The binder covers a largely helical surface of phosphoheptose isomerase, where the start of the target's chain meets helices from its middle and far end. Nonpolar side chains lie among charged ones there, beside a glycine-rich stretch.

Target sequence: MFRRDTMKQIFTHLDQTEYTRTGGEGASYAALLEQFFLVKRERRMVYFIGNGGSAGIATHMSADFLKNGGMRTHSMLEPTTLTCLGNDFGYDFVFSRQLEIIADEGDLLVAISSSGNSPNIVNATQVAREKGCQIVTFTGFKGDNKLRGMGDINVYVPCMEYGPVESIHNMILQQLVDDIVARDGMGMK

Starting binder, a 67-residue minibinder: MSFFFFDLSEEEFRELKEEMKEFAREYFGPGDEEVQKLLSKLDYFDGSNPWFFVSYFLARLYRLRNR

Co-folded model of the target and the binder:
């Protein structure tokens, strides 16, 4: 149940959220926003992936970035595709098998995983890198998770609880959409 | 537990709206005009997506804190 104490916890963990680049400096919310603008300017696809609550974030944000952000998005969560790929290849590969076919160089993968270790997200991220995609990752729980080292920018929430982590991932993505809308003068909130 | 999957009755959603107002009052004080303007939009939401409702308002309240 959402209560004021949970809302306060979320603000505390937002303040503690870390932005990192693999092998570099200059990771920040502003750098993340500029990466989204680059993808939009180049008219590249944006793929959102996640499991459970993070699948919900992925589908919602895919729609919001499309409708309000004016970006070319895909959530990779069509049920027939998931059951087909899950049945034929295993659930560890349901996102990676789609990216192998659909992704092109310069596209953006937005990989959302509270643990940062979910096999189907890790596998998809590896394929996206091999295809020359840009990659941003949203993680939480333990700071040594696999996904933190696999993308261009990682957003890490140092919290061991799904609720706050998922809330913060969604809030940061919502802020990105709002900032894209404000700069372009497009869309609705 | 993930917050994304919870459902709320109409009464529970009304209580959530009041919790949001109380959070904002405690955090910002009762006289912040920008906060009150944001909270005036609470009635725009009908409870069909409580997760989006909370995310929407908390994200914007957080931004106001950092002005």

All structures and binding outcomes here are computed predictions, with nothing measured at the bench. Each trial changes the best design so far and is compared with it.

Binder W51, in helix 3, rests against target N170. Briefly: W51F and predicted binding? It improves, and the change is kept. The phenylalanine still meets N170 and adds target I57, E166 and S167, suggesting that the smaller ring fits this recess better.

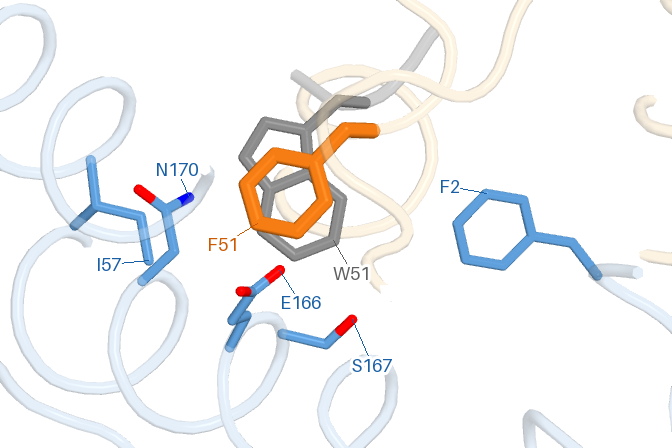
W51F near target I57, E166, S167 and N170, with the old side chain gray, the new one orange and target residues blue. These views use one predicted model apiece and draw its polar contacts as dashes; a bond that most other predictions lack is treated as absent in the text.

Binder E19, in helix 1, pairs with the charge of target R4 and hydrogen-bonds to its backbone. Binder F51 occupies its recess, and binder S55 hydrogen-bonds to target N170. Is E19H+F51M+S55Q likely to strengthen binding? No, it probably weakens it greatly. Glutamine keeps the N170 bond, but histidine only grazes R4 and methionine finds no lasting contact. Either loss could be responsible.

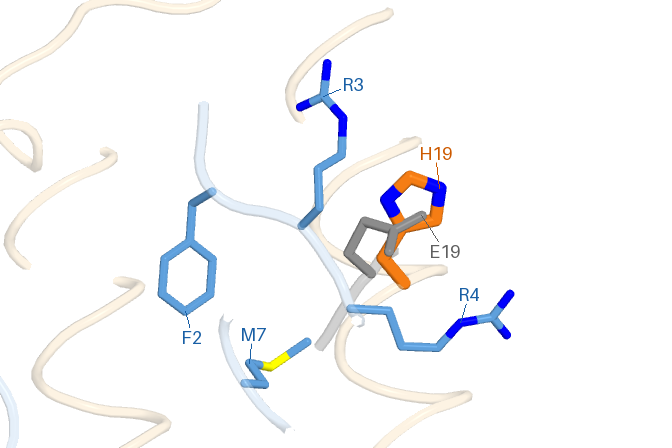
E19H beside target R3, R4 and M7.

Binder F3, in the opening loop, nestles among target F2, T6, G163 and P164. Does F3E represent an improvement in predicted binding? No, a large regression. Glutamate makes no stable contact, probably because a charged group is a poor substitute for a ring on this mostly nonpolar patch.

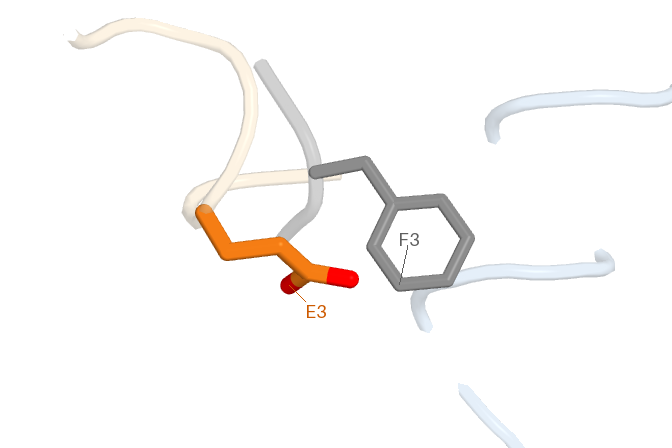
F3E, with the old binder laid onto the new pose and no target residue close enough to draw.

Binder F6, in the same loop, touches target M1. In helix 3, binder L58 contacts target M7, I10, F11 and M171, while binder R65 meets target F11 and D15. Is F6Y+L58A+R65W expected to bind less or more tightly? Far less tightly. The model cannot place the binder with confidence. Removing leucine's hydrophobic bulk is a plausible cause, though the changes cannot be separated.

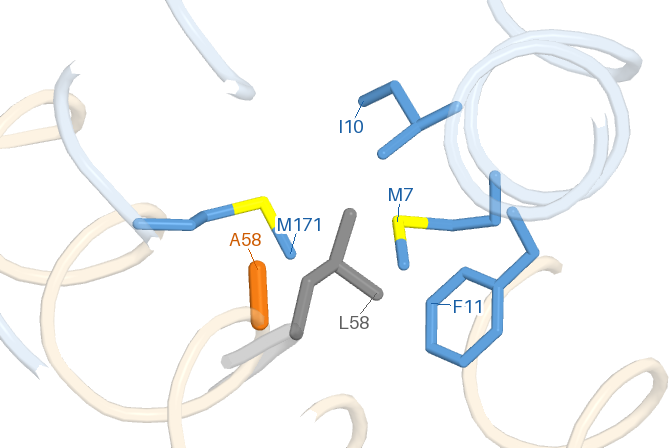
L58A facing target M7, I10, F11 and M171.

In helix 1, binder L16 lies on target F2 and binder E22 on target R4, while binder F51 sits by target I57 and N170. What does L16E+E22R+F51I do to predicted binding? It impairs it severely. The binder shifts: isoleucine moves to target G56 and H60, the new arginine has no steady partner, and binder E19 loses R4. The new glutamate still touches F2. Both altered charge and the lost ring may contribute.

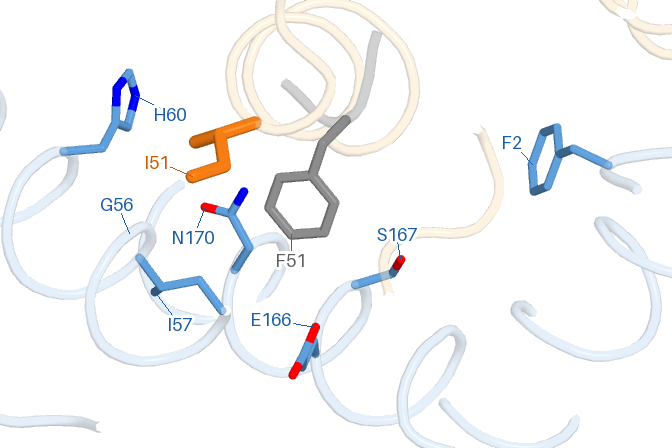
F51I among target G56, I57, H60 and N170.

Binder E19 and E22 both contact target R4, and binder R60, in helix 3, forms a salt bridge with target D178. Is E19D+E22R+R60Q likely to strengthen binding? No, it probably makes it much weaker. Aspartate pairs with target R3 and R4 but lacks the backbone bond, the new arginine puts positive charge beside R4, and glutamine scarcely reaches D178. Repulsion and lost pairing may add up.

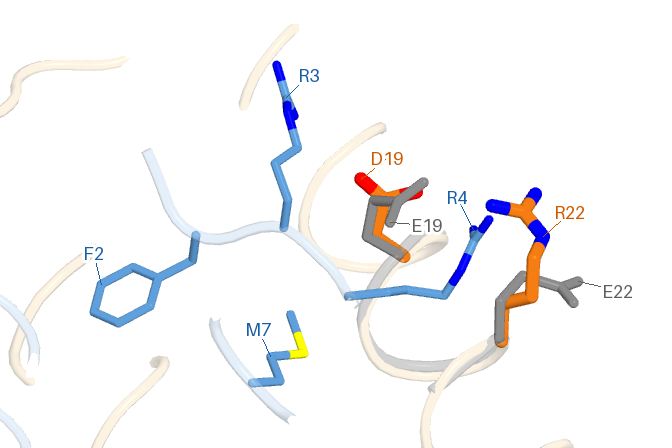
E19D+E22R near target R3 and R4.

Binder E26, in helix 1, forms a salt bridge with target K8. Does E26R improve modelled binding? No, it is a large step back. The bridge disappears and the arginine lies close to target R4, so attraction has probably given way to repulsion.

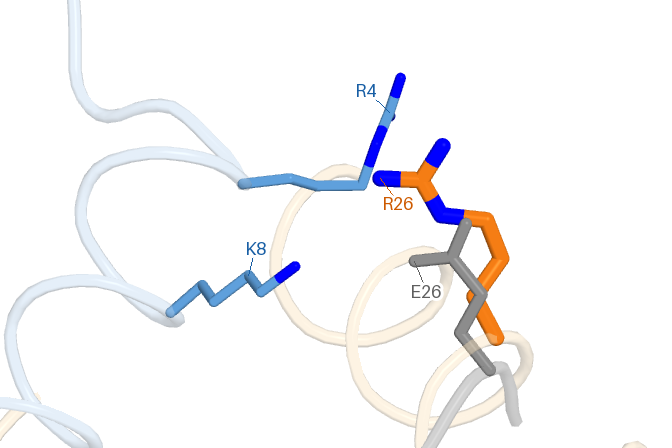
E26R with target R4 and K8.

Binder R60 pairs with target D178. Would R60L be predicted to bind less or more strongly? Much less strongly. No reliable pose emerges, so new contacts cannot be read. Leucine cannot pair with aspartate, and this lone change suggests that the salt bridge matters.

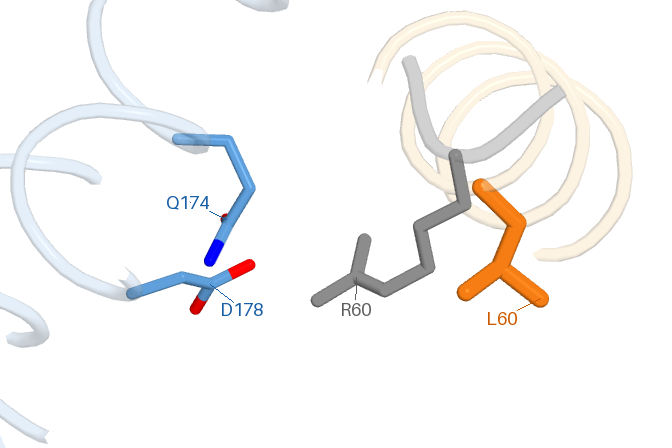
R60L near target Q174 and D178.

Binder F23, in helix 1, lies against target R4, M7, K8 and F11. Briefly: F23W and predicted binding? It gets worse. Tryptophan keeps only M7 and F11, the pose shifts, and the salt bridges from binder E19 and E26 break. The larger ring seems to push its neighbours out of register.

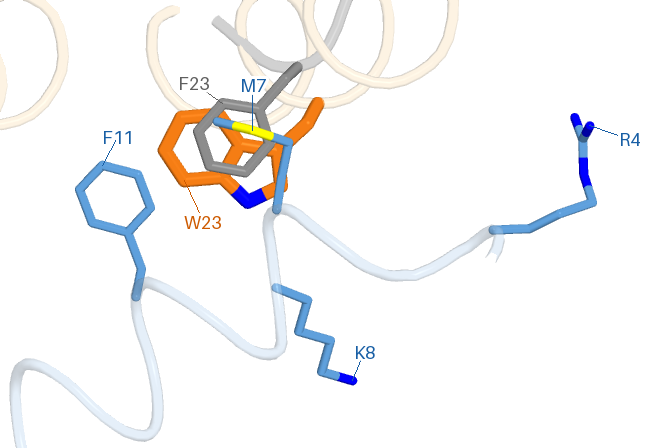
F23W among target R4, M7, K8 and F11.

Binder F3 again offers its ring to target F2, T6, G163 and P164. Is F3R likely to strengthen binding? No, it probably weakens it sharply. Arginine, like glutamate, holds no steady contact. Since both charges fare badly, the missing nonpolar ring is the likelier explanation.

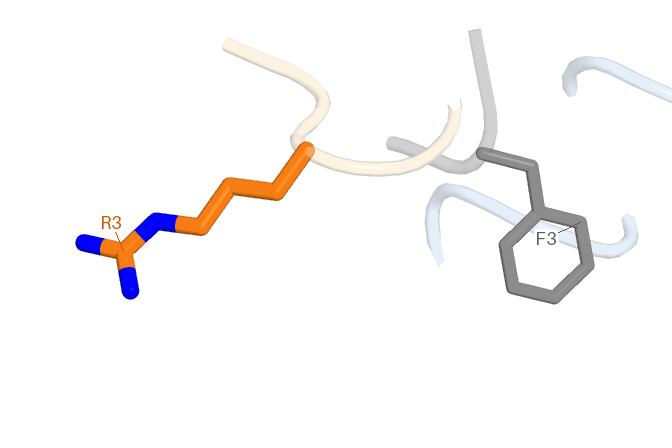
F3R, with the old binder overlaid on the new pose and no target residue near enough to show.

Binder D7, in the opening loop, has no stable target contact. Binder S55 hydrogen-bonds to target N170, and binder R65 touches target F11 and pairs with D15. Does D7V+S55T+R65K represent an improvement in predicted binding? Yes, and all three changes carry forward. Threonine keeps the bond and adds packing against target S167, N170 and M171. Lysine preserves arginine's contacts, and valine stays clear of the target. Threonine's extra methyl group may help, but no trial isolates it.

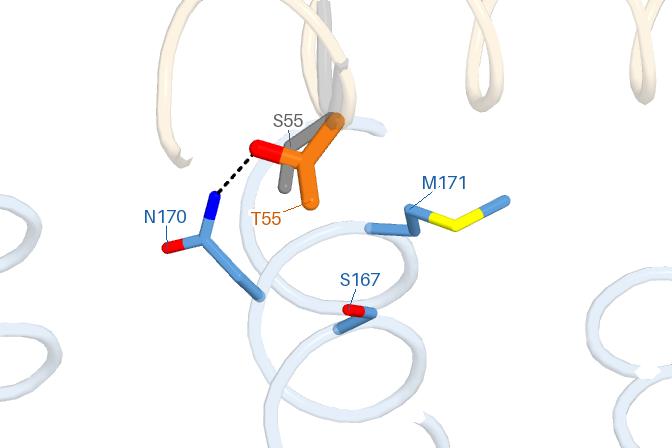
S55T with target S167, N170 and M171.

Binder L8, in the loop, touches target M1, while binder R60 and K65 pair with target D178 and D15, respectively. Is L8F+R60G+K65E expected to bind less or more tightly? Far less tightly. The binder's placement becomes uncertain. Removing one positive charge and reversing another probably suits these aspartates poorly, though no single change can be blamed.

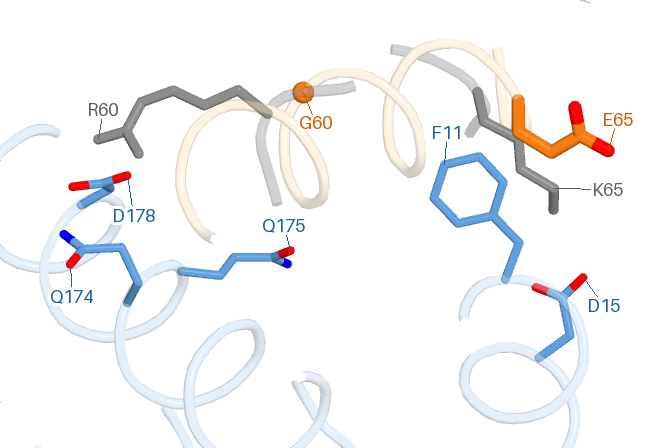
R60G+K65E near target F11, D15 and D178.

Binder F51 now contacts target F2, I57, E166, S167 and N170. What does F51Y do to predicted binding? It impairs it. Tyrosine gains a hydrogen bond to the E166 backbone but loses F2 and I57. The hydroxyl apparently costs more in nonpolar packing than its bond repays.

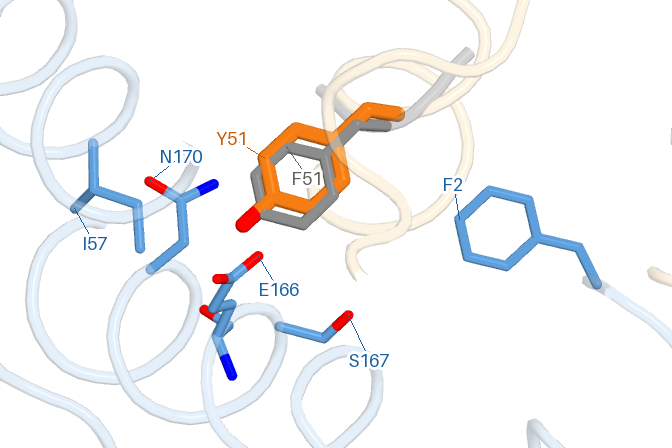
F51Y among target F2, I57, E166, S167 and N170.

Binder F52, in helix 3, leans on target H60 and N170. Is F52N likely to strengthen binding? No, it is probably neutral, and it is not kept. Asparagine hydrogen-bonds to H60, which may offset the loss of ring packing.

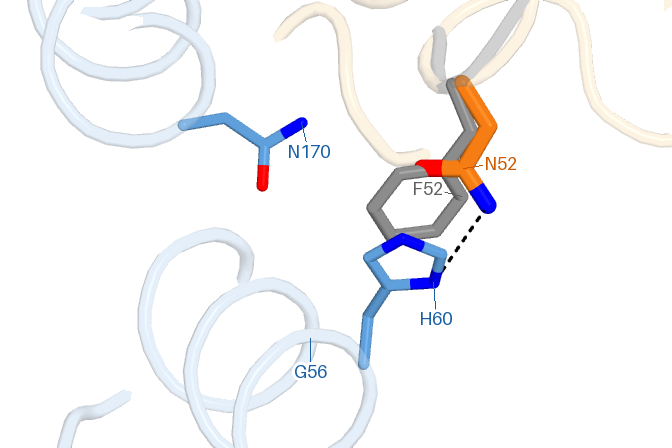
F52N near target G56, H60 and N170.

Binder V54, also in helix 3, touches target F2. Does V54I improve modelled binding? No, it is about the same, so valine stays. Isoleucine reaches target M7 as well, while binder E19 loses some packing on target R4. The gain and loss may cancel.

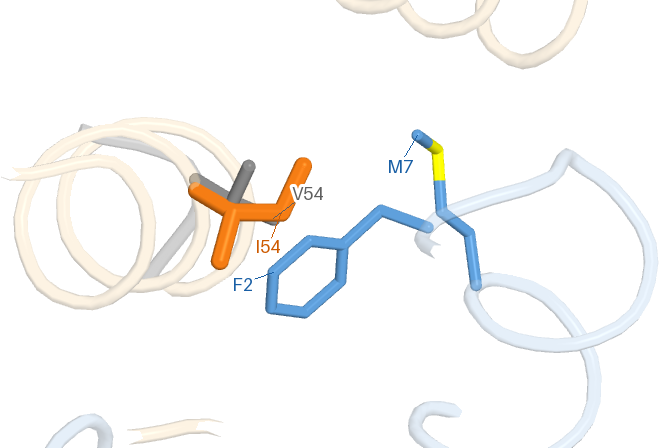
V54I beside target F2 and M7.

Binder M20, in helix 1, rests on target M7. Would M20L be predicted to bind less or more strongly? More strongly, and the change is kept. Leucine touches the same M7, and binder T55 loses some packing on target N170, so the contacts do not explain the gain.

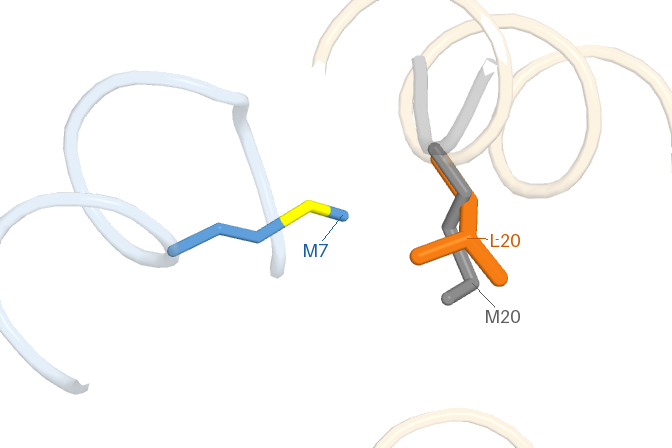
M20L against target M7.

Binder K65 lies on target F11 and forms a salt bridge with target D15. Briefly: K65F and predicted binding? It drops steeply. Phenylalanine keeps neither contact, suggesting that this site needs a long side chain with a positive tip.

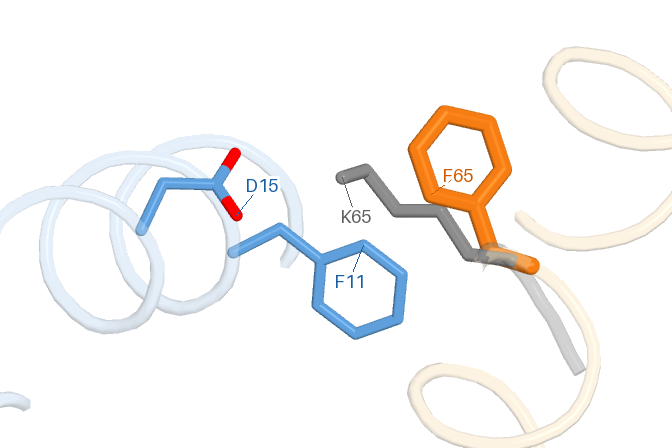
K65F near target F11 and D15.

The best design overall carries D7V+M20L+W51F+S55T+R65K. Its interface is modelled with confidence, and it is predicted to bind far better than the starting design.

Final sequence: MSFFFFVLSEEEFRELKEELKEFAREYFGPGDEEVQKLLSKLDYFDGSNPFFFVTYFLARLYRLKNR

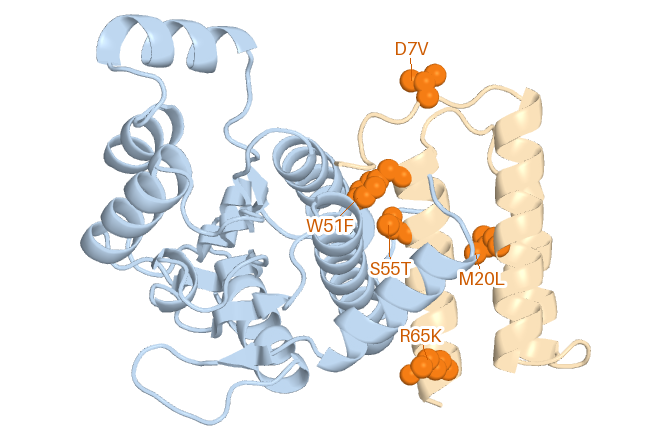
The final complex, with the target pale blue, the binder pale orange and side chains that differ from the start as orange spheres.

The predictions favor a closely fitted nonpolar core. Phenylalanine suits binder position 3 beside target F2 and P164, position 23 over target M7 and F11, and position 51 by target I57 and N170. Leucine is preferred to methionine at binder position 20. Binder L58 and T55 also sit well, though their evidence comes from combined changes. Binder positions 52 and 54 tolerate the substitutions tried.

Around that core, the predictions favor complementary charges: glutamate at binder position 26, and probably 19, facing target K8 and R4, with arginine at 60 and lysine or arginine at 65 facing target D178 and D15. They argue against charge at binder position 3, rings larger than phenylalanine at 23 or 51, positive charge near target R4, and nonpolar replacements for the residues that pair with those aspartates.